# A nanobody against a UpxY family antiterminator

The starting design is a nanobody (VHH) that sits with all three of its CDR loops against a UpxY family transcription antiterminator from an uncultured Alistipes species. Every structure and outcome here comes from computer prediction, not from an assay.

Target sequence: MDNDRTCWFAVRTMYRNDLNVGRYLEARGAEVFIPMHYVDVKRGGVVRRMLEPVVRNIVFVRTCRSLLDRAKEELESKWAIRLFMNRETHEPIVIPEEQMRNFIAVAGTYDDQLLFLGIGEVDYKVGERVRIIAGPFRGAYGRLLRVKGHKRVVVEVESIMAVATTYMPTQMIEKIDDDAGR

Starting nanobody: QVQLVESGGGLVQAGGSLRLSCAASGRTLSTFGMGWFRQAPGKEREFVAAISGLSGSTYYADSVKGRFTISRDNAKNTVYLQMNSLKPEDTAVYYCAANPYTTRVVTDPSRYQYWGQGTQVTVSS

Backbone model:
């Protein structure tokens, strides 16, 4: 019953094996997201824009638990992975579908000006809840916070990480404080 | 931002072949999941083929297996759909689609973030 449920998980990789692990998991039927950014690589006088992982050693994977456990076992001697674990339950962290979709709406633009934040780098609870209504992040929601001197919309994957947009002017956002607005 | 432009559509007799191209601009799509969908008049958009961004695994609708081949050329930032043994039932507008992650639910249009404007394929009997 529970082994048929497809969920989002996060795995930690080693030694910059993110793409190798991603390919392995995806080939076995998992859905995979790896935060990336474009970089310019100059070789022989030619500049090419290439995608590279920006948050090293984290791969997001949507699959069933049995596939993930088998992959961990099979990869142990090659591209070892470790699941992000809930410290209280000692079970893998399950990322809510909407939270992951919202994170991908920002991180999946691969905008060069995004900031990726570790746990505890920002007090996530203090910002006003907003929805982005214009621009490349339209439809995403999060908390409006000042990060590195600029107001940005921060989208969290709880207990794992967050992404902050570029500078976000007031006219591109709207408040969505339906419960706290009282 | 990502822009997808389809080309290669047209009128062809049944049994013929066409090769559709989907050229991407603005970003390199080497790690994107890519798909082809089609929509005939009065019908819902249906899945045709997909290629995963990481492993290169390919997927096909049952109605096109053995006749259509999806491929990608990362150097040209382009995805292709080779359509052989075309049938009148293949008449539709063909759309290229992309997302920044892979998906096993390749048949679901909501799993794709970027879409082209489409190219018409007409197969005469």
């Amino acid at each position: 019953m529970d082994n048929d449920r497809t969920c989002w998980f996060a795995v930690r990789t080693m030694y910059r094996n993110d793409l190798n692990v991603g390919r392995y998991l995806e080939a076995r039927g998992a859905e995979v997201f790896i935060p990336m950014h474009y970089v310019d690589v100059k070789r022989g006088g030619v500049v090419r824009r290439m995608l590279e992982p920006v948050v090293r050693n984290i791969v997001f994977v949507r699959t069933c638990r049995s596939l993930l456990d088998r992959a961990k076992e099979e990869l142990e001697s090659k591209w070892a992975i470790r699941l992000f674990m809930n410290r209280e339950t000692h079970e893998p962290i399950v990322i809510p579908e909407e939270q992951m979709r919202n994170f991908i709406a920002v991180a999946g633009t691969y905008d060069d000006q995004l900031l990726f934040l570790g746990i505890g780098e920002v007090d996530y609870k203090v910002g006003e809840r907003v929805r982005i209504i214009a621009g490349p992040f339209r439809g995403a929601y999060g908390r409006l916070l000042r990060v590195k001197g600029h107001k940005r919309v921060v989208v969290e994957v709880e207990s794992i990480m967050a992404v902050a947009t570029t500078y976000m002017p007031t006219q591109m956002i709207e408040k969505i404080d339906d419960d706290a607005g009282r | 931002q990502v822009q997808l432009v389809e080309s290669g559509g047209g009128l062809v007799q049944a049994g013929g072949s066409l090769r559709l191209s989907c050229a991407a601009s603005g970003r390199t799509l080497s790690t994107f999941g890519m798909g082809w969908f089609r929509q005939a008049p009065g019908k819902e958009r249906e899945f045709v083929a997909a290629i995963s961004g990481l492993s290169g695994s390919t997927y096909y609708a049952d109605s096109v297996k053995g006749r259509f081949t999806i491929s990608r050329d990362n150097a040209k930032n382009t995805v292709y759909l080779q359509m052989n043994s075309l049938k009148p039932e293949d008449t539709a507008v063909y759309y290229c689609a992309a997302n920044p992650y892979t998906t096993r639910v390749v048949t679901d249009p909501s799993r794709y973030q970027y879409w082209g404007q489409g190219t018409q394929v007409t197969v005469s009997s």

Numbering runs sequentially along each chain, without an antibody numbering scheme.

In CDR1, the binder's Arg27, Thr28, Thr31 and Phe32 lie across the target's Met36, Tyr38, Leu51, Thr109 and Tyr110. CDR2 meets a target helix, where the binder's Ser52 and Ser55 hydrogen-bond to Glu26 and Leu54 nestles alongside. CDR3 follows the target strand from Glu31 to Phe33 and reaches Ile104, Gly108 and Tyr110.

Each candidate is compared with the incumbent, the best design so far.

## S52I and V105I

How do S52I and V105I rate as a change to binding? Harmful, the prediction says.

The binder's Ser52, in CDR2, hydrogen-bonds to the target's Glu26, while Val105, in CDR3, only grazes Glu31. Isoleucine at 52 puts a branched hydrocarbon where a hydroxyl meets a carboxylate, a plausible cost. However, the candidate cannot be placed reliably on the target, and the effects of the two replacements cannot be separated. Neither is kept.

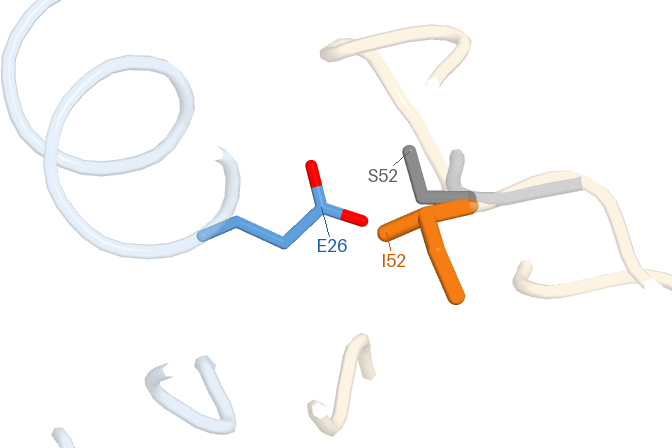
S52I beside the target's Glu26, overlaid on the earlier pose, with the old side chain gray, the new one orange and target residues blue. The close-ups each come from a single predicted structure, whose polar contacts are dashed; a bond that most other predictions lack is treated as absent in the text.

## R111Y

What does R111Y do to affinity for the target? It is predicted to lower it.

The binder's Arg111, in CDR3, forms a salt bridge with the target's Glu31, though it also lies near the positive Arg62. Tyrosine removes both the attraction and the repulsion, and the candidate's position becomes uncertain. The salt bridge seems worth more than the repulsion costs, and Arg111 stays.

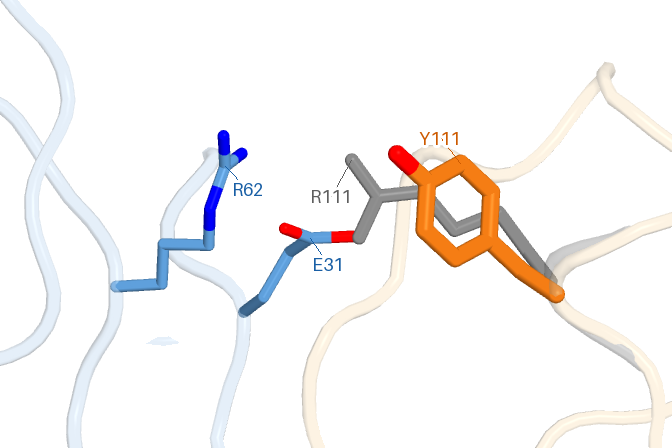
R111Y overlaid on the earlier pose, with the target's Glu31 and Arg62.

## P100T

Does the P100T candidate hold onto the target as well as before? Yes, about as well, by prediction.

The binder's Pro100, in CDR3, rests against the target's Gly108 and Tyr110, and its backbone hydrogen-bonds to Tyr110. Threonine gives up the packing but retains the bond, which needs no particular side chain. With nothing gained, the incumbent stands.

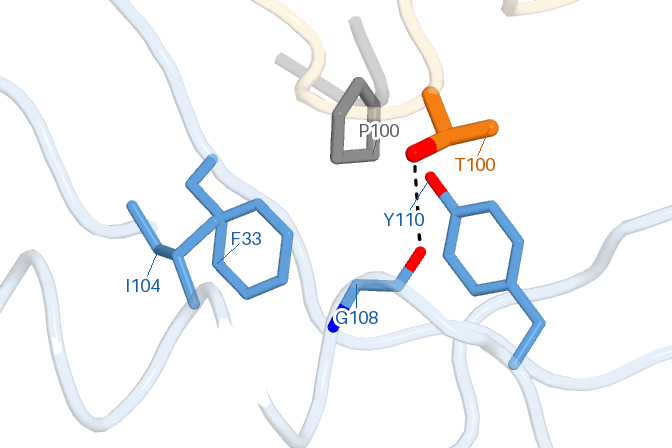
P100T with the target's Phe33, Ile104, Gly108 and Tyr110.

## P100V

Does P100V enhance affinity, reduce it or leave it alone? Its computed effect is roughly neutral.

Valine resembles threonine in shape and, like proline, is nonpolar. No dependable pose emerges, so whether it preserves the contacts with the target's Gly108 and Tyr110 is unknown. The binder's position 100 appears to tolerate small, uncharged side chains, but proline remains.

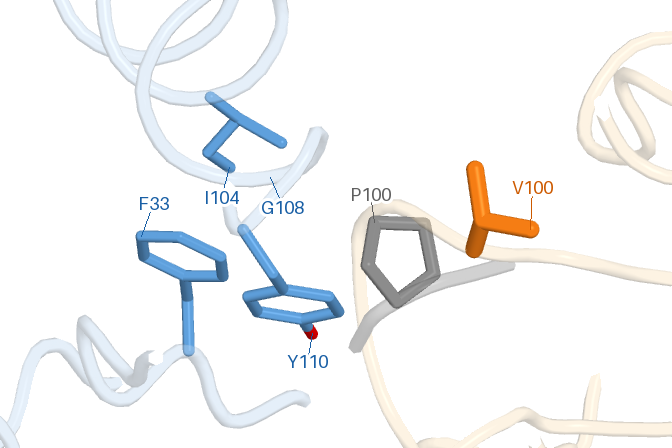
P100V with the target's Phe33, Ile104, Gly108 and Tyr110.

## T103K

How does T103K alter the interaction with the target? The modelled interaction is diminished.

The binder's Thr103, in CDR3, hydrogen-bonds to the target's Glu31. Lysine offers that glutamate an opposite charge, yet the candidate finds no clear seat. A long, flexible side chain may fit poorly where compact threonine sits, so Thr103 is retained.

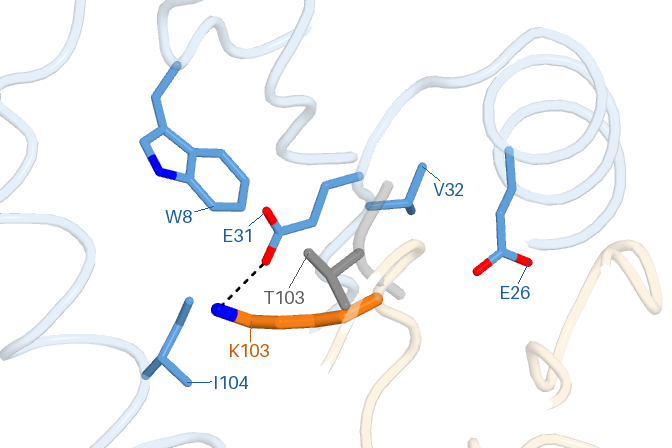
T103K with the target's Trp8, Glu26, Glu31, Val32 and Ile104.

## L54I and Y101F

Do L54I and Y101F make the nanobody bind better? No, it is expected to bind worse.

The binder's Leu54, in CDR2, fits among the target's Gly22, Arg23, Glu26 and Val32. Tyr101, in CDR3, lies against Phe33 and Ile104. One replacement moves a branch closer to the backbone and the other removes a hydroxyl. Both look conservative, but the pose becomes doubtful and either could be responsible. Both are dropped.

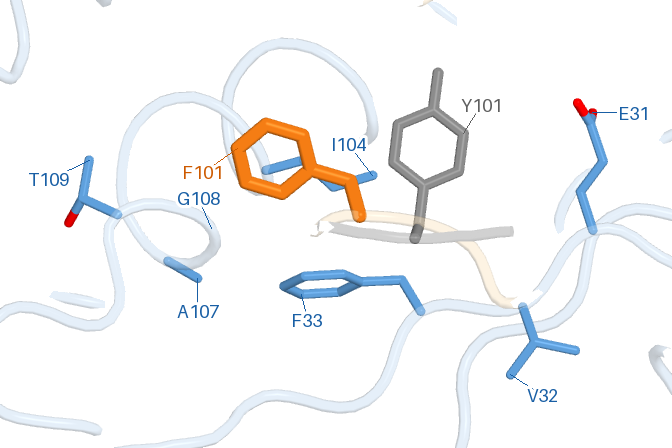
Y101F overlaid on the earlier pose, with target residues including Glu31, Phe33 and Ile104.

## T102S and Q113Y

How do T102S and Q113Y rate as a change to binding? Strongly beneficial, according to the prediction.

Both lie in CDR3. The binder's Gln113 has no steady partner, whereas Tyr113 lies against the target's Ile104 and Ala105 and hydrogen-bonds to the backbone of Arg101. Tyrosine suits such a helix face, with a ring to cover nonpolar surface and a hydroxyl to reach the main chain.

The binder's Ser102 keeps threonine's backbone-to-backbone bond with the target's Val32, but loses the side-chain bond to Val32 and the contact with Glu26. The binder's Arg104 trades its contact with Gly29 for a backbone bond to Glu26, and Leu54 loses touch with Glu26.

Tyr113 is the more obvious explanation, though neither replacement is tested alone. This candidate becomes the incumbent.

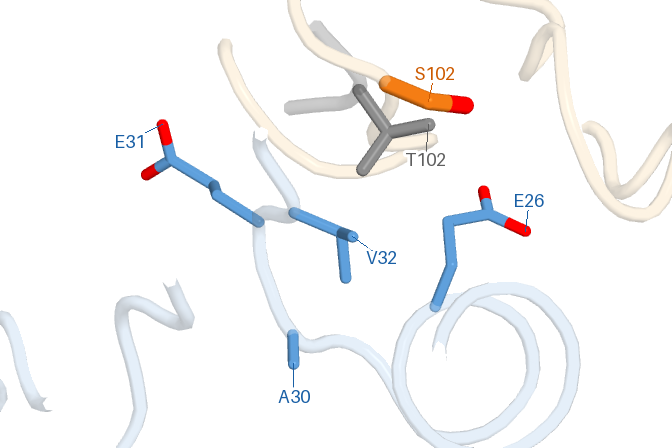
T102S with the target's Glu26, Ala30, Glu31 and Val32.

## S55K and T103I

What do S55K and T103I do to affinity? They lower the predicted affinity sharply.

The binder's Ser55, in CDR2, bonds to the target's Glu26 through both backbone and side chain, and touches Ala27. Thr103 now rests against Glu31. Lysine may be too long to reproduce serine's close bond, and isoleucine brings extra hydrocarbon up to a charged group. Without a trustworthy pose or separate tests, these remain guesses. Neither replacement carries forward.

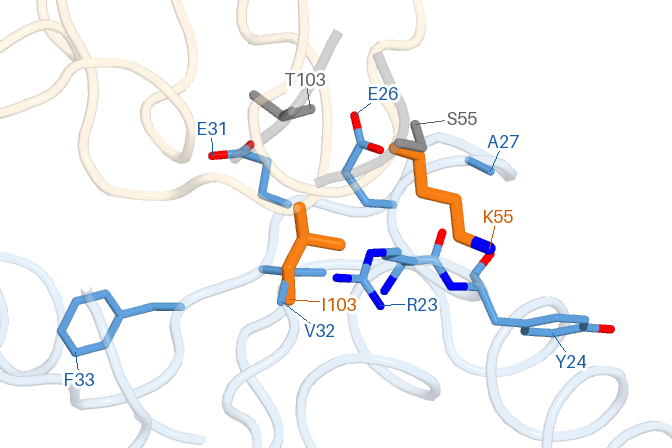
T103I and S55K overlaid on the earlier pose, with target residues including Glu26, Ala27 and Glu31.

## T103N

Does the T103N candidate hold on as well as the incumbent? No, it is predicted to hold on far less well.

Asparagine could in principle hydrogen-bond to the target's Glu31, but no convincing arrangement appears. Charged, nonpolar and polar replacements have now all fared worse at the binder's position 103, although isoleucine came with a second change. All are larger than threonine, which suggests that size and shape matter here. Thr103 stays.

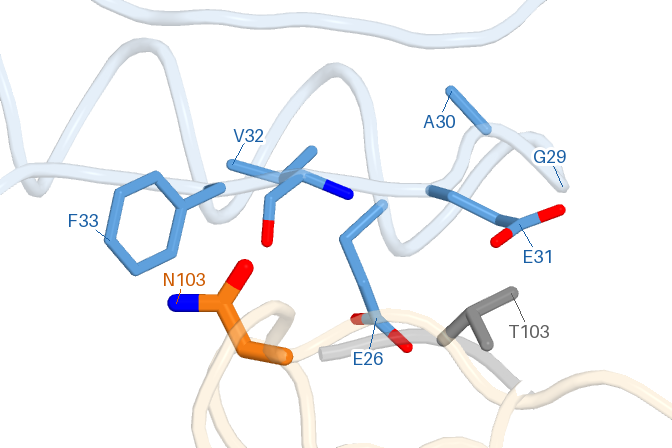
T103N overlaid on the earlier pose, with the target's Glu26 and Gly29 through Phe33.

## Y101S

Does Y101S enhance affinity, reduce it or leave it alone? It enhances the computed affinity.

In the incumbent, the binder's Tyr101 hydrogen-bonds to the target's Glu31 and touches Glu31 and Phe33. Serine does the same with much less bulk. The binder's Pro100 gains contact with Phe33 but loses its bond to Tyr110. Its Thr31 also leaves the target's Met36, and Arg104 lets go of Glu26.

These shifts do not clearly explain the gain. Perhaps a small hydroxyl-bearing residue lets the loop settle more comfortably against the strand. Ser101 joins the incumbent.

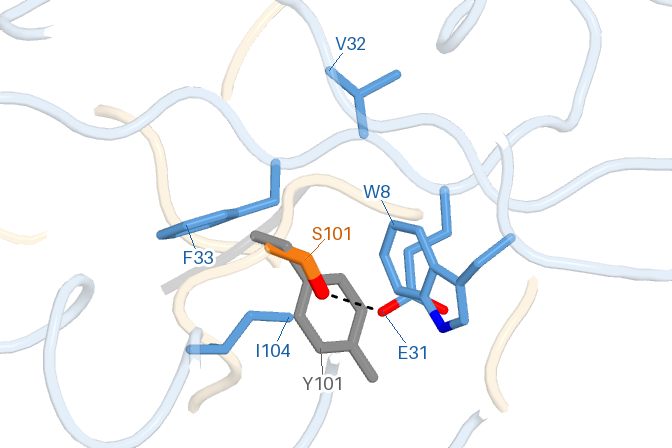
Y101S with the target's Trp8, Glu31, Val32, Phe33 and Ile104.

## S52A

How does S52A alter the interaction? In the model, the interaction weakens.

Alanine at the binder's position 52 still touches the target's Glu26 but cannot make serine's hydrogen bond. Because only the hydroxyl is removed, this is good evidence that the bond matters, and it fits the earlier result with isoleucine. Ser52 is retained.

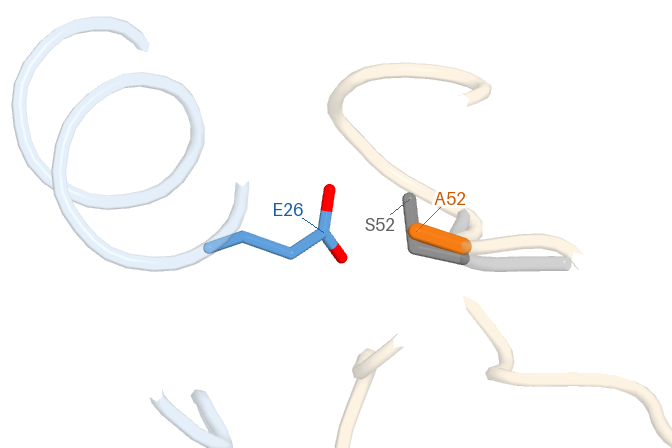
S52A beside the target's Glu26.

## F32L and R111L

Do F32L and R111L make the nanobody bind better? No, predicted binding is far worse.

The binder's Phe32, in CDR1, leans on the target's Tyr110, while Arg111 pairs with Glu31 and lies against Arg62. The leucines remove an aromatic ring and a positive charge, and the candidate has no well-defined placement. Losing the salt bridge probably contributes, given R111Y, but the share due to F32L is unknown. The incumbent is unchanged.

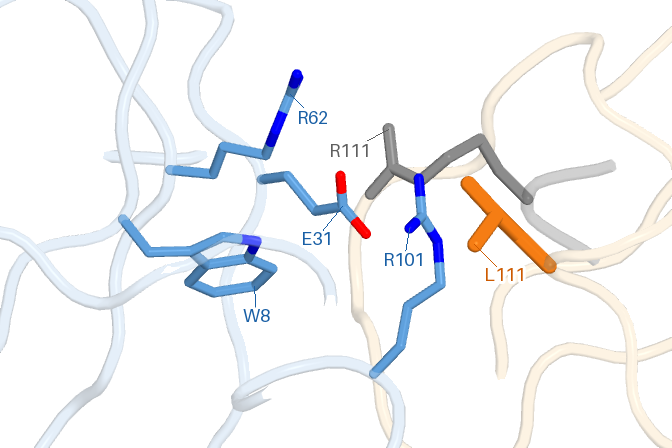
R111L with the target's Trp8, Glu31, Arg62 and Arg101.

## R27T and T107S

How do R27T and T107S rate as a change to binding? Beneficial, the calculation suggests.

The binder's Arg27, in CDR1, hydrogen-bonds to the backbone of the target's Thr109 and lies along Thr109 and Tyr110. Threonine only brushes these residues, along with Tyr38 and Gly108. Next door, however, the binder's Thr28 gains a hydrogen bond to Tyr38 and contact with Leu51, so the shorter side chain may let CDR1 sit better.

The binder's position 107, in CDR3, has no steady target contact before or after, though an indirect effect cannot be excluded. Both replacements enter the incumbent.

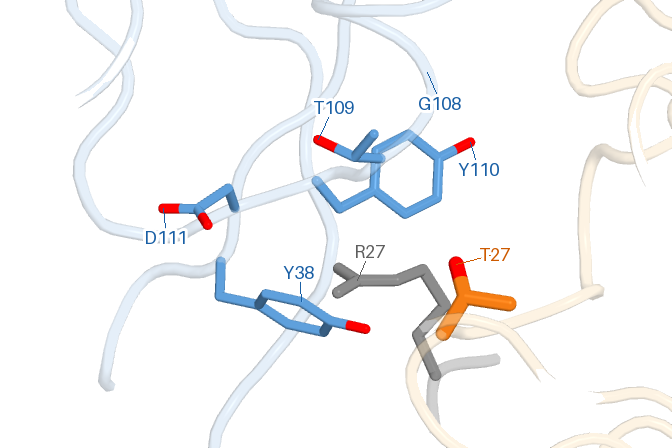
R27T with the target's Tyr38, Gly108, Thr109, Tyr110 and Asp111.

## F32Y

What does F32Y do to affinity? It raises it, by prediction.

The binder's Tyr32 keeps the ring contact with the target's Tyr110 and adds a hydrogen bond to the backbone of Gly108. The binder's Thr27 also gains a bond to the backbone of Thr109. The added hydroxyl appears to find a main-chain partner without sacrificing any packing. This candidate takes over as the incumbent.

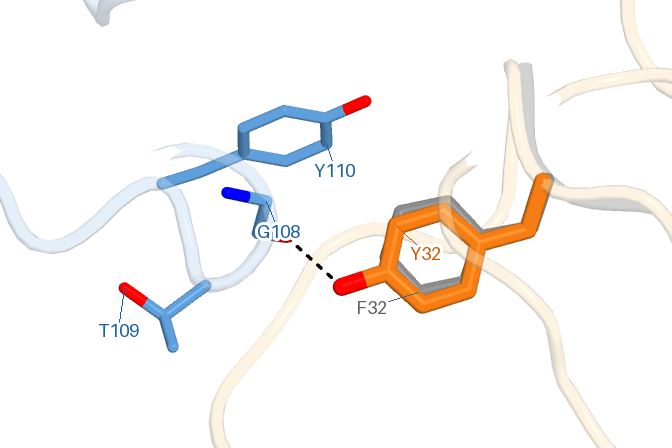
F32Y with the target's Gly108, Thr109 and Tyr110.

## P100D

Does the P100D candidate hold on as well as before? No, its modelled hold is much weaker.

The binder's Pro100 now sits against the target's Ile104 and Gly108. Aspartate would bring a carboxylate onto this largely nonpolar patch, and the prediction settles on no reliable pose. Burying a charge could explain why it fares badly where threonine and valine were tolerated, although those were tried on an earlier incumbent. Proline stays.

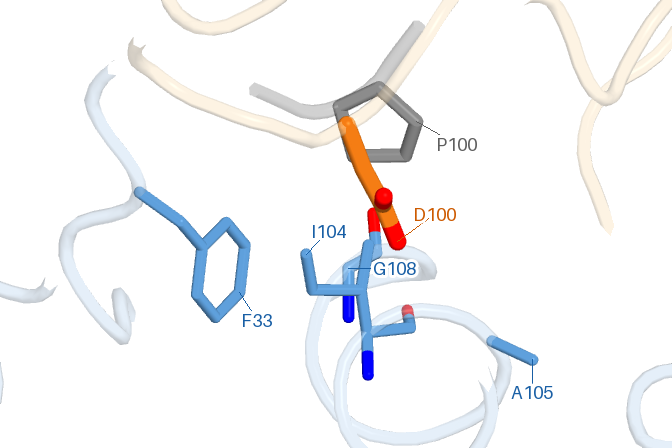
P100D overlaid on the earlier pose, with the target's Phe33, Ile104, Ala105 and Gly108.

## The resulting design

The best design carries R27T, F32Y, Y101S, T102S, T107S and Q113Y. Its predicted binding is far better than that of the starting nanobody, and its interface is modelled with confidence.

Final sequence: QVQLVESGGGLVQAGGSLRLSCAASGTTLSTYGMGWFRQAPGKEREFVAAISGLSGSTYYADSVKGRFTISRDNAKNTVYLQMNSLKPEDTAVYYCAANPSSTRVVSDPSRYYYWGQGTQVTVSS

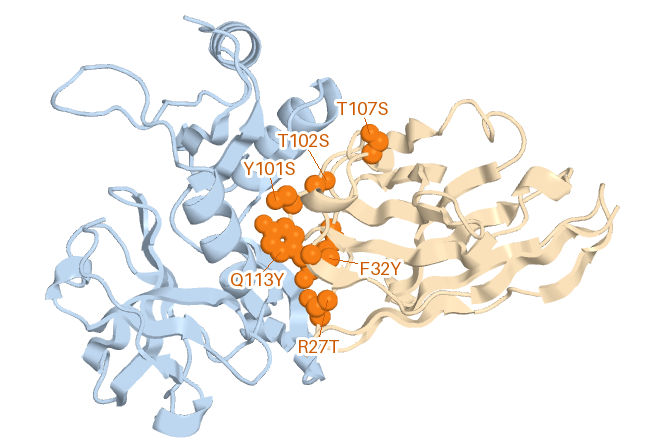
The final complex, with the target pale blue, the binder pale orange and side chains that differ from the start as orange spheres.

## What this target wants from a binder

The predictions favor hydroxyl and charged partners for the target's two central glutamates. Glu26 takes hydrogen bonds from the binder's Ser52 and Ser55, with Leu54 against the helix nearby. Glu31 is met by Asn99, Ser101, a compact Thr103 and the positive Arg111, which also pairs with Glu97 in the final model. The backbone of the binder's Ser102 bonds to that of Val32.

Along the target's Arg101 to Tyr110 stretch, the models favor tyrosines at binder positions 32 and 113 and a small, uncharged residue at 100. Threonines at 27 and 28 accompany hydrogen bonds to the target's Thr109 and Tyr38. The evidence is firmest for Tyr32 and Ser101, since the other gains come in pairs.

The predictions discourage removing the hydroxyl at binder position 52 or the charge at 111, enlarging 103, and placing an acid at 100. Lysine near a target glutamate brings no predicted benefit in either candidate that tries it, so an opposite charge alone does not appear to be enough.